# Changes to a minibinder for an IS1096 element passenger TnpR family protein

The target was a bacterial IS1096 element passenger TnpR family protein, possibly a single domain of it.

Target sequence: MIWTFKIKLAFTPFTEQSWAAEIEIDSSATLEELHLAIQDAVEFENDHLYEFYISKTESSYHPSAIRFDDEEEGFYSSVTLENVYPLETGKSLYYLFDYGDNWLFKITKSRKKPHGPQQGISYPHRISEIGERPVQYPDFDE

Starting binder sequence: MLSQDQLRRLYRRVEREFGLEDYELMRPAYKLFRAVLREHPDATPEEFIEEFRRYYEENRPYFEELRRERRRR

All structures and binding outcomes here were computed, and none was measured.

## Step 1: Met26→Arg

The predicted affinity conferred by Met26→Arg exceeded that of the starting design. On the binder's second helix, methionine had rested against target Tyr61, Leu96 and Tyr99. Arginine kept the Tyr99 contact and formed a salt bridge with target Glu51, which probably outweighed both the lost packing and the like charge of nearby target Arg67. This variant became the running best.

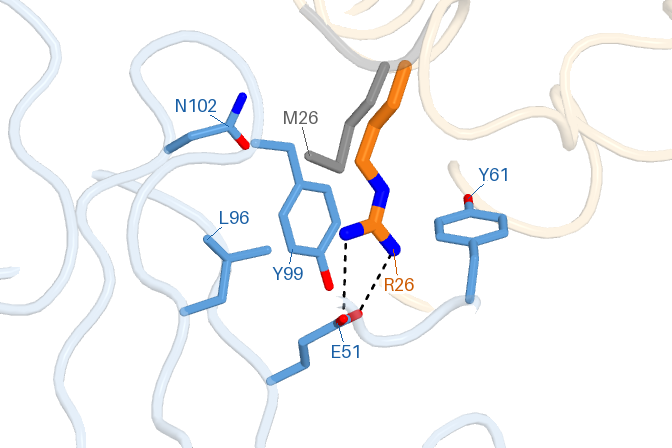
Met26→Arg beside target Glu51, Tyr61, Leu96 and Tyr99, with the old side chain gray, the new one orange and target residues blue. Throughout, dashed lines are the polar contacts of just the one model drawn; some don't hold up in repeat predictions, and the text doesn't count them.

## Step 2: Arg16→Ile and Arg26→Phe

For Arg16→Ile with Arg26→Phe, the prediction was a large loss of affinity. The arginines had paired with target Glu71 and Glu51, respectively, which neither hydrophobic replacement could do. The variant could not be placed reliably on the target, so its contacts and each change's share of the loss remained unknown.

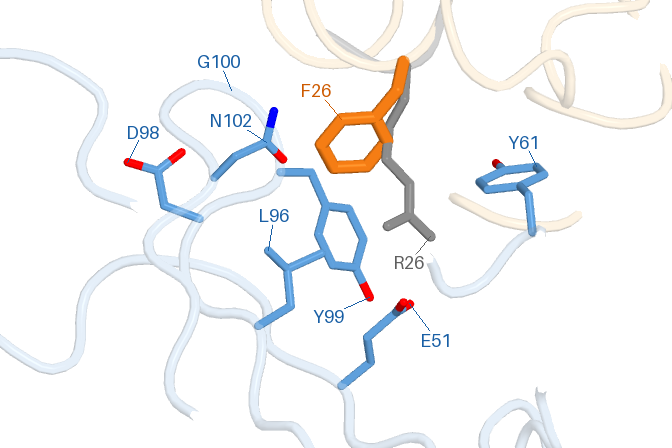
Arg26→Phe laid onto the earlier design's pose, near target Glu51, Tyr61 and Tyr99.

## Step 3: Arg12→Ser

With Arg12→Ser, the computed verdict was severe impairment of binding. From the first helix, arginine had formed salt bridges with target Glu51 and Asp70, lain against Glu71 and hydrogen-bonded to Tyr99. No dependable binding mode emerged for the variant. Serine presumably offered too little, having neither charge nor bulk to cover this surface.

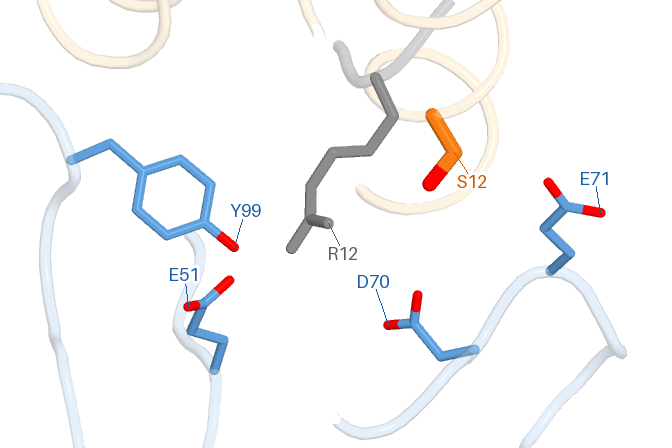
Arg12→Ser with target Glu51, Asp70, Glu71 and Tyr99.

## Step 4: Asp5→Ser, Arg8→Trp and Tyr30→Ile

Once Asp5→Ser, Arg8→Trp and Tyr30→Ile were made, the modelled interaction was badly undermined. Asp5 and Arg8 had hydrogen-bonded to the target backbone at Gly74 and Tyr50, respectively. Tyr30 had bonded to target His48 and the Leu49 backbone while lying against Asp98, Tyr99 and Gly100. Isoleucine lacks that ring and hydroxyl, and tryptophan may have been too bulky, but the complex was too uncertain to single out a cause.

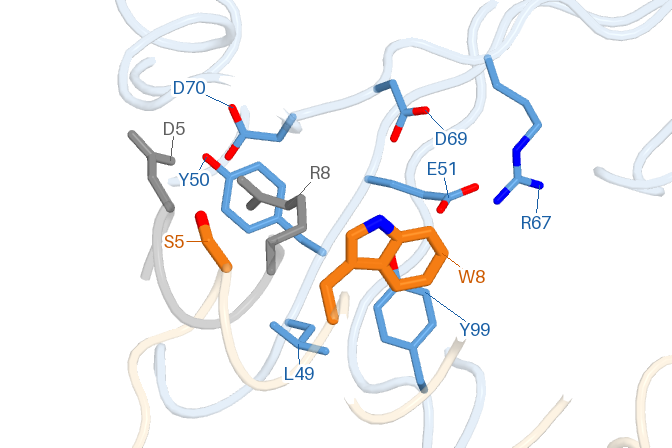
Arg8→Trp and Asp5→Ser, with target Leu49, Tyr50, Asp70 and Tyr99.

## Step 5: Arg27→Gln

The expected affinity with Arg27→Gln trailed that of the running best. On the second helix, glutamine kept arginine's packing and backbone hydrogen bond at target Gly100 but lost its salt bridge to Asp101. The missing charge may have mattered, and a new contact between binder Arg9 and target Glu71 did not compensate.

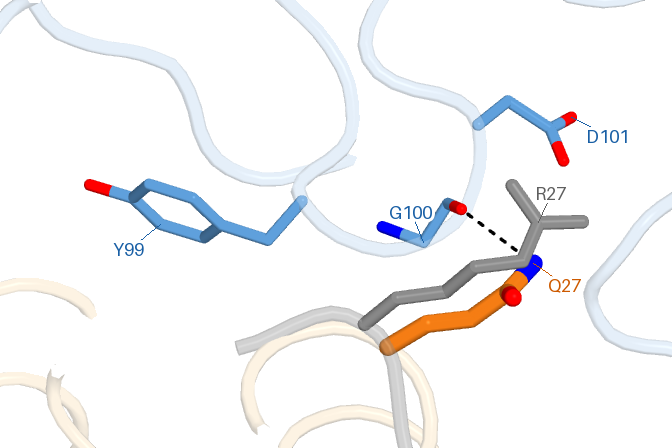
Arg27→Gln beside target Tyr99, Gly100 and Asp101.

## Step 6: Arg12→Leu and Arg27→Gln

Arg12→Leu with Arg27→Gln brought a predicted loss of affinity. Leucine gave up arginine's polar network and only grazed target Asp69 and Tyr99, while Gln27 retained just its packing on target Gly100. Binder Gln6 gained a hydrogen bond to target Glu73, but the binder's Arg8 lost its backbone bond and Arg16 and Arg26 their salt bridges. Since Gln27 alone had been unfavorable, leucine's share was unclear.

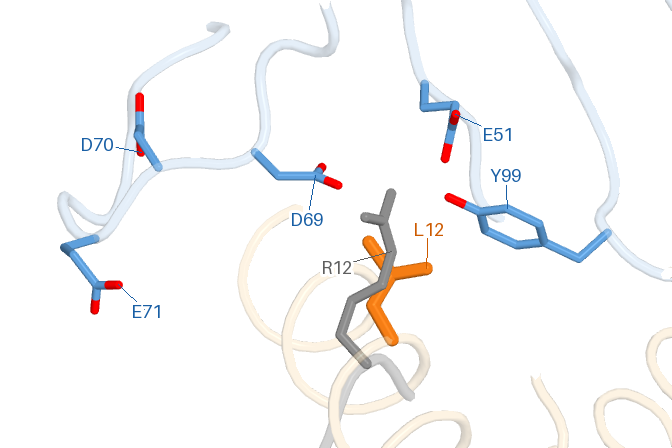
Arg12→Leu with target Glu51, Asp69, Asp70, Glu71 and Tyr99.

## Step 7: Arg16→His

Introducing Arg16→His impaired modelled binding. Histidine, shorter and mostly uncharged, made no lasting contact where arginine had reached from the first helix to target Glu71. Binder Tyr30 also slipped off target Asp98. The site seemed to favor a long, positive side chain.

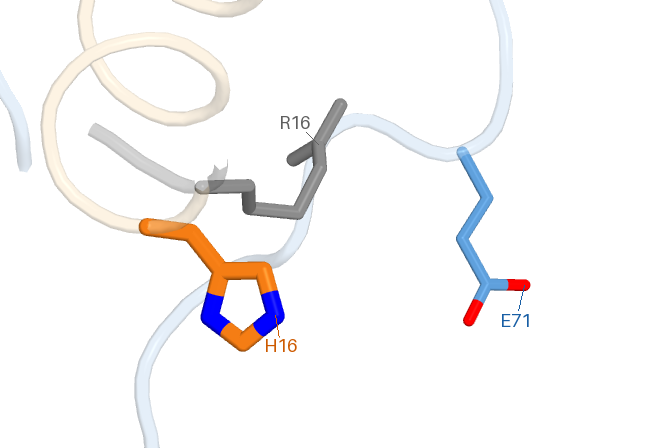
Arg16→His near target Glu71.

## Step 8: Ser3→Thr, Tyr23→Arg and Tyr62→Glu

After Ser3→Thr, Tyr23→Arg and Tyr62→Glu, the predicted interaction stayed about as strong as in the running best, which was retained. Arg23 packed against target Tyr61 as tyrosine had, and added a hydrogen bond to Ser59. Thr3 lost serine's faint contact with target Glu73, and binder position 62, on the third helix, stayed out of the interface. These sites looked tolerant, although opposing effects could have cancelled.

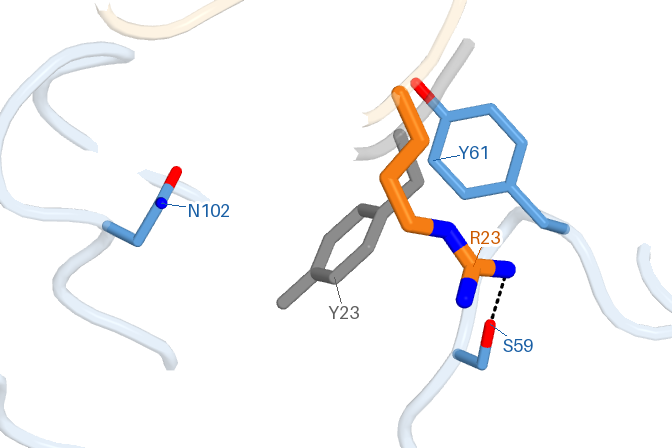
Tyr23→Arg with target Ser59, Tyr61 and Asn102.

## Step 9: Tyr11→Phe, Arg34→Met and Arg72→Ala

The computed affinity conferred by Tyr11→Phe, Arg34→Met and Arg72→Ala surpassed that of the running best, and all three were carried forward. Phe11 lay against target Leu49 and Tyr99 as tyrosine had, suggesting that the hydroxyl was dispensable. Met34 traded arginine's hydrogen bond to the target Asp47 backbone for packing against His48. Binder position 72 made no stable contact in either form. Binder Tyr30 also settled against target His48, and binder Arg9 against target Glu71. Better packing was a plausible reason, but no single change could be credited.

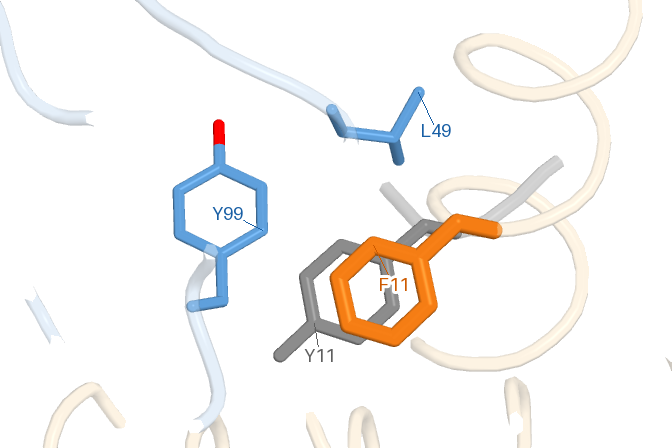
Tyr11→Phe against target Leu49 and Tyr99.

## Step 10: Arg8→Asn and Arg12→Leu

For Arg8→Asn with Arg12→Leu, the prediction was a gain of affinity, and the pair entered the running best. Asn8 kept the hydrogen bond to the target Tyr50 backbone but packed against Tyr50 and Phe75 instead of Asp70 and Tyr76. Leu12 exchanged arginine's bonds to target Glu51 and Tyr99 for packing against Asp70 and Phe75.

Binder Asp5 and Arg9 also moved onto target Phe75, giving up earlier loop contacts, and the backbone of binder Glu21 bonded to target Tyr61. The smaller side chains apparently let the first helix close around the Phe75 ring. Leucine had found no such seat in step 6, when Arg8 was still present, so its value probably depended on its neighbors.

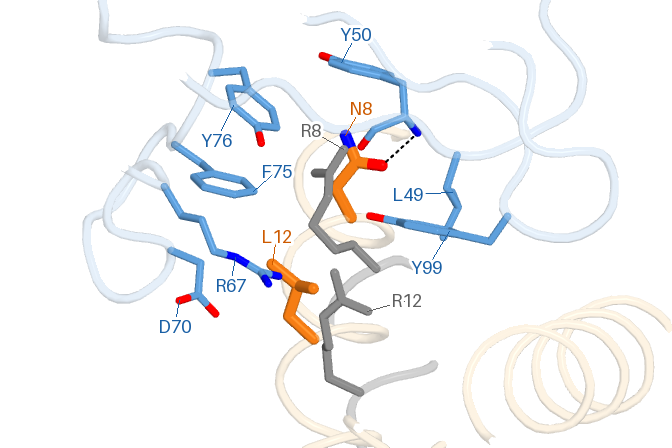
Arg8→Asn and Arg12→Leu with target Tyr50, Asp70, Phe75 and Tyr76.

## Step 11: Phe48→Val

With Phe48→Val, the computed verdict was weaker binding. Neither side chain, on the binder's third helix, engaged the target. Yet binder Leu12 left target Phe75 and binder Glu21 lost its bond to target Tyr61, while binder Arg16 gained a salt bridge to target Asp69. The smaller residue may have altered how the binder's own helices packed.

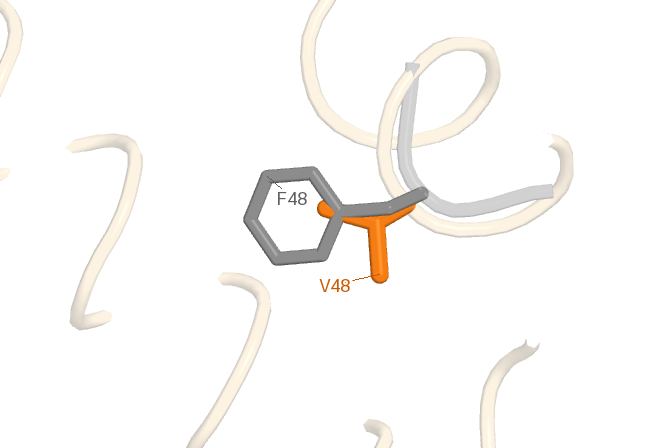
Phe48→Val, with no target residue close enough to be drawn.

## Step 12: Leu10→Val, Tyr23→Ile and Arg27→Gln

Once Leu10→Val, Tyr23→Ile and Arg27→Gln were made, the predicted interaction was weakened. Binder position 10 remained outside the interface, Ile23 still touched target Tyr61, and Gln27 kept the contacts with target Gly100. Binder Glu15 even gained a salt bridge to target Arg67. The contacts did not explain the decline.

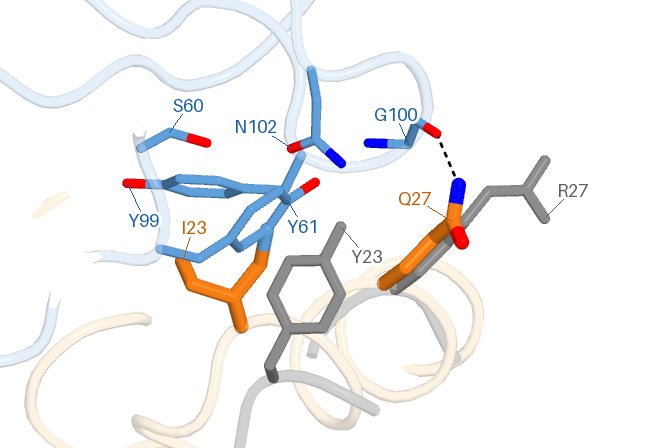
Arg27→Gln and Tyr23→Ile with target Ser60, Tyr61, Tyr99 and Gly100.

## Step 13: Ser3→Thr, Glu21→Asn and Arg27→Gln

The modelled affinity with Ser3→Thr, Glu21→Asn and Arg27→Gln fell short of the running best. Binder position 3 stayed clear of the target, and Asn21, in the loop between the first two helices, lost the backbone bond to target Tyr61. Gln27 still bonded to target Gly100 but no longer packed against it. Its earlier showing made it a suspect, though it was not isolated here.

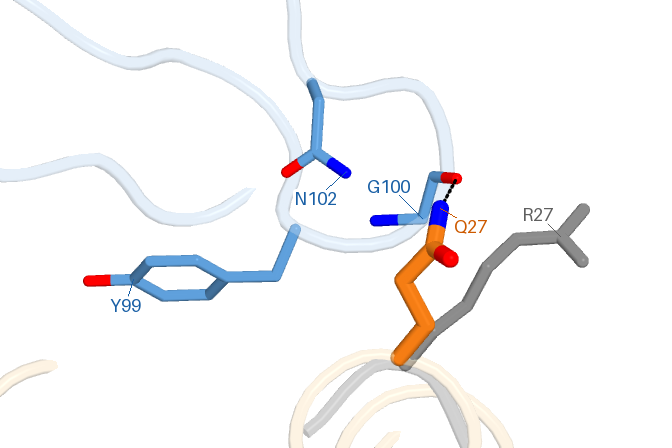
Arg27→Gln near target Tyr99, Gly100 and Asn102.

## Step 14: Phe11→Met, Glu21→Met and Arg27→Ser

Phe11→Met, Glu21→Met and Arg27→Ser together gave a predicted drop in affinity. Met11 preserved the packing against target Leu49 and Tyr99, but Met21 only brushed target Tyr61. Ser27 lost arginine's hold on target Gly100, and binder Tyr30 came off that glycine too. A looser grip on this target loop may have contributed.

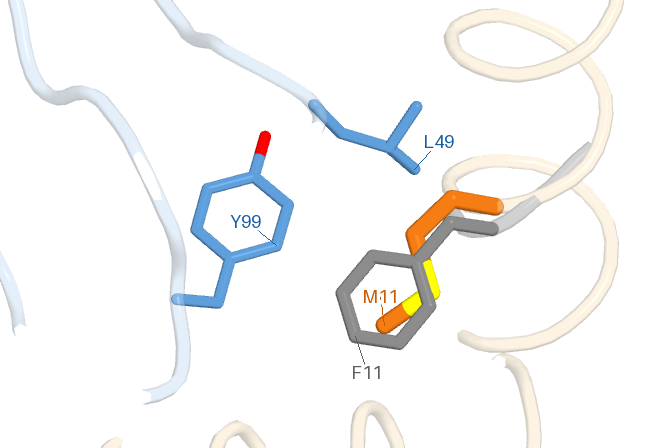
Phe11→Met against target Leu49 and Tyr99.

## Step 15: Asn8→Arg and Asp22→Asn

Introducing Asn8→Arg and Asp22→Asn impaired expected binding. Binder position 22 only skimmed target Tyr61 before and after. Arg8 formed a salt bridge with target Asp70 and packed against Tyr76, but gave up asparagine's contacts with Tyr50 and Phe75. Binder Asp5 and Arg9 also left target Phe75, and binder Gln4 lost its bond to target His35. New charge pairs apparently could not replace the arrangement around the ring.

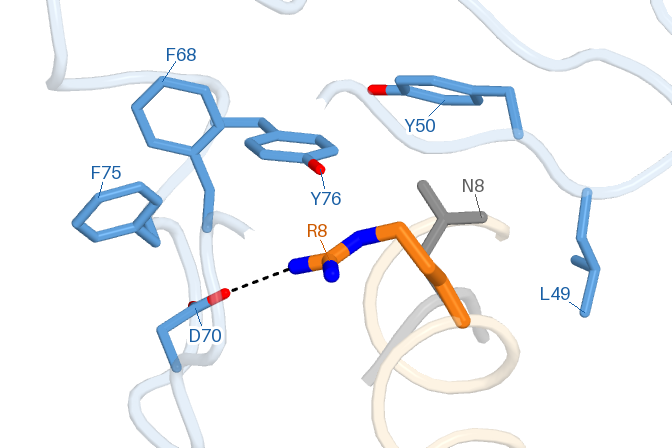
Asn8→Arg with target Tyr50, Asp70, Phe75 and Tyr76.

## Step 16: Leu12→Asp, Arg27→Gly and Met34→Leu

After Leu12→Asp, Arg27→Gly and Met34→Leu, the computed interaction was greatly weakened. Asp12 lost leucine's packing against target Asp70 and Phe75, plausibly repelled by the acidic loop, and binder Asp5 and Asn8 also parted from Phe75. Gly27 lost the contacts with target Gly100 and may have loosened its own helix. Leu34, like methionine in the running best, was peripheral. The effects could not be separated.

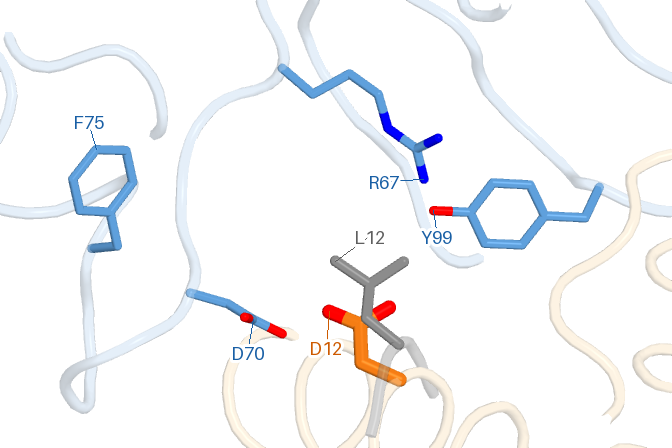
Leu12→Asp with target Arg67, Asp70, Phe75 and Tyr99.

## Step 17: Glu21→Asn

The predicted affinity conferred by Glu21→Asn roughly equalled that of the running best, which was kept. The backbone hydrogen bond to target Tyr61 faded to a glancing contact, so it seemed to contribute little. This also pointed away from Asn21 as the cause in step 13.

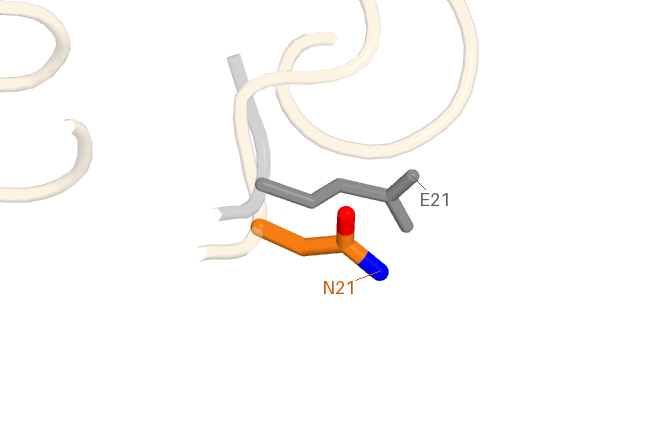
Glu21→Asn, with no target residue near enough to be shown.

## Step 18: Gln4→Tyr

For Gln4→Tyr, the prediction was a large loss of affinity. At the start of the first helix, glutamine had hydrogen-bonded to target His35, Asn46 and the His48 backbone, and packed against His35 and Tyr50. Tyrosine managed only a bond to the target Asn46 backbone and contact with Leu49. The site probably needed a compact amide that could both donate and accept hydrogen bonds. New contacts from binder Asn8 and Arg26 did not make up the difference.

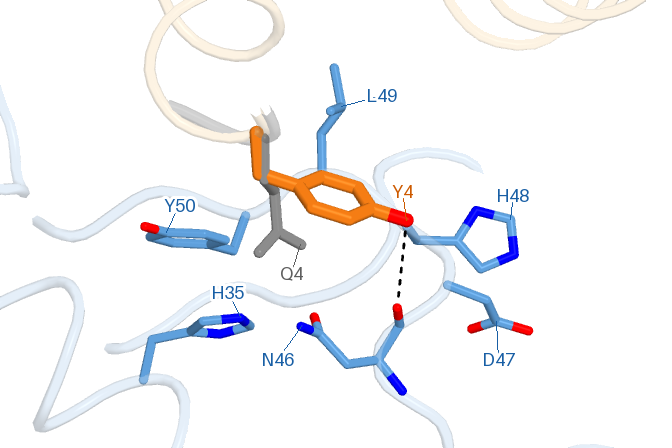
Gln4→Tyr with target His35, Asn46, His48, Leu49 and Tyr50.

## Step 19: Arg16→Tyr and Phe33→Leu

With Arg16→Tyr and Phe33→Leu, the computed verdict was severe impairment of binding. Arg16 had formed salt bridges with target Asp70 and Glu71, and Phe33, on the second helix, had covered target Leu49. The variant had no trustworthy placement. Losing the charge fitted the histidine result, but the smaller side chain at position 33 could also have mattered.

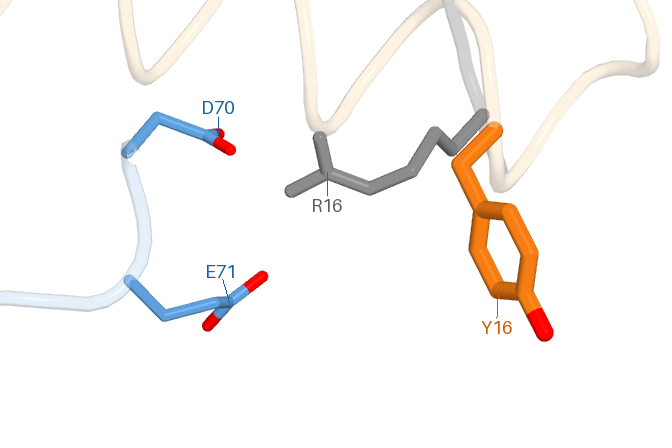
Arg16→Tyr laid onto the earlier design's pose, near target Asp70 and Glu71.

## The final design

The overall best came from step 10 and carried Arg8→Asn, Tyr11→Phe, Arg12→Leu, Met26→Arg, Arg34→Met and Arg72→Ala. It was predicted to bind far better than the starting design, with a confidently modelled interface.

Final binder sequence: MLSQDQLNRLFLRVEREFGLEDYELRRPAYKLFMAVLREHPDATPEEFIEEFRRYYEENRPYFEELRRERRAR

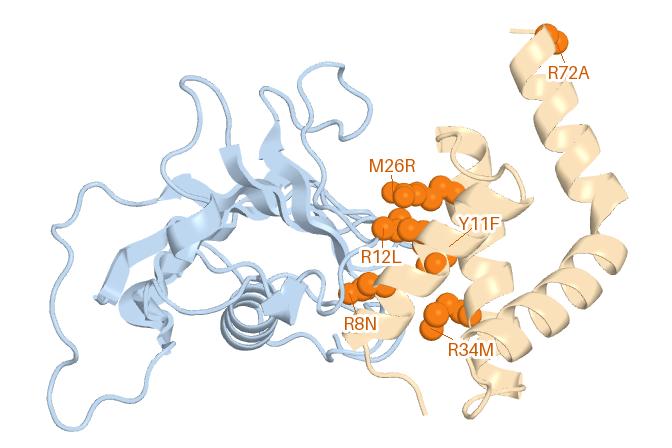
The final complex, with the target pale blue, the binder pale orange and the side chains that differ from the start as orange spheres.

## What this target wants from a binder

The predictions favored a nonpolar center with well-placed polar anchors. Binder Phe11, Tyr30 and Phe33 covered target Leu49, with the first two also meeting Tyr99, although none was tested alone. Small amides suited binder positions 4 and 8: glutamine among target His35, Asn46 and His48, and asparagine at the Tyr50 backbone. Alongside Asn8, leucine at position 12 helped the first helix enclose target Phe75.

Arginine was favored at binder position 16 for target Asp70 and Glu71, at 26 for Glu51, and at 27 along Gly100. Binder positions 3, 21 and 23 seemed more forgiving.

The predictions argued against removing those arginines, putting a bulky ring at position 4 or a short polar residue at 12, and shrinking binder Phe48, even though it lay outside the interface. More positive charge was not always better: at positions 8 and 12, packing around target Phe75 was preferred to a pair of arginines.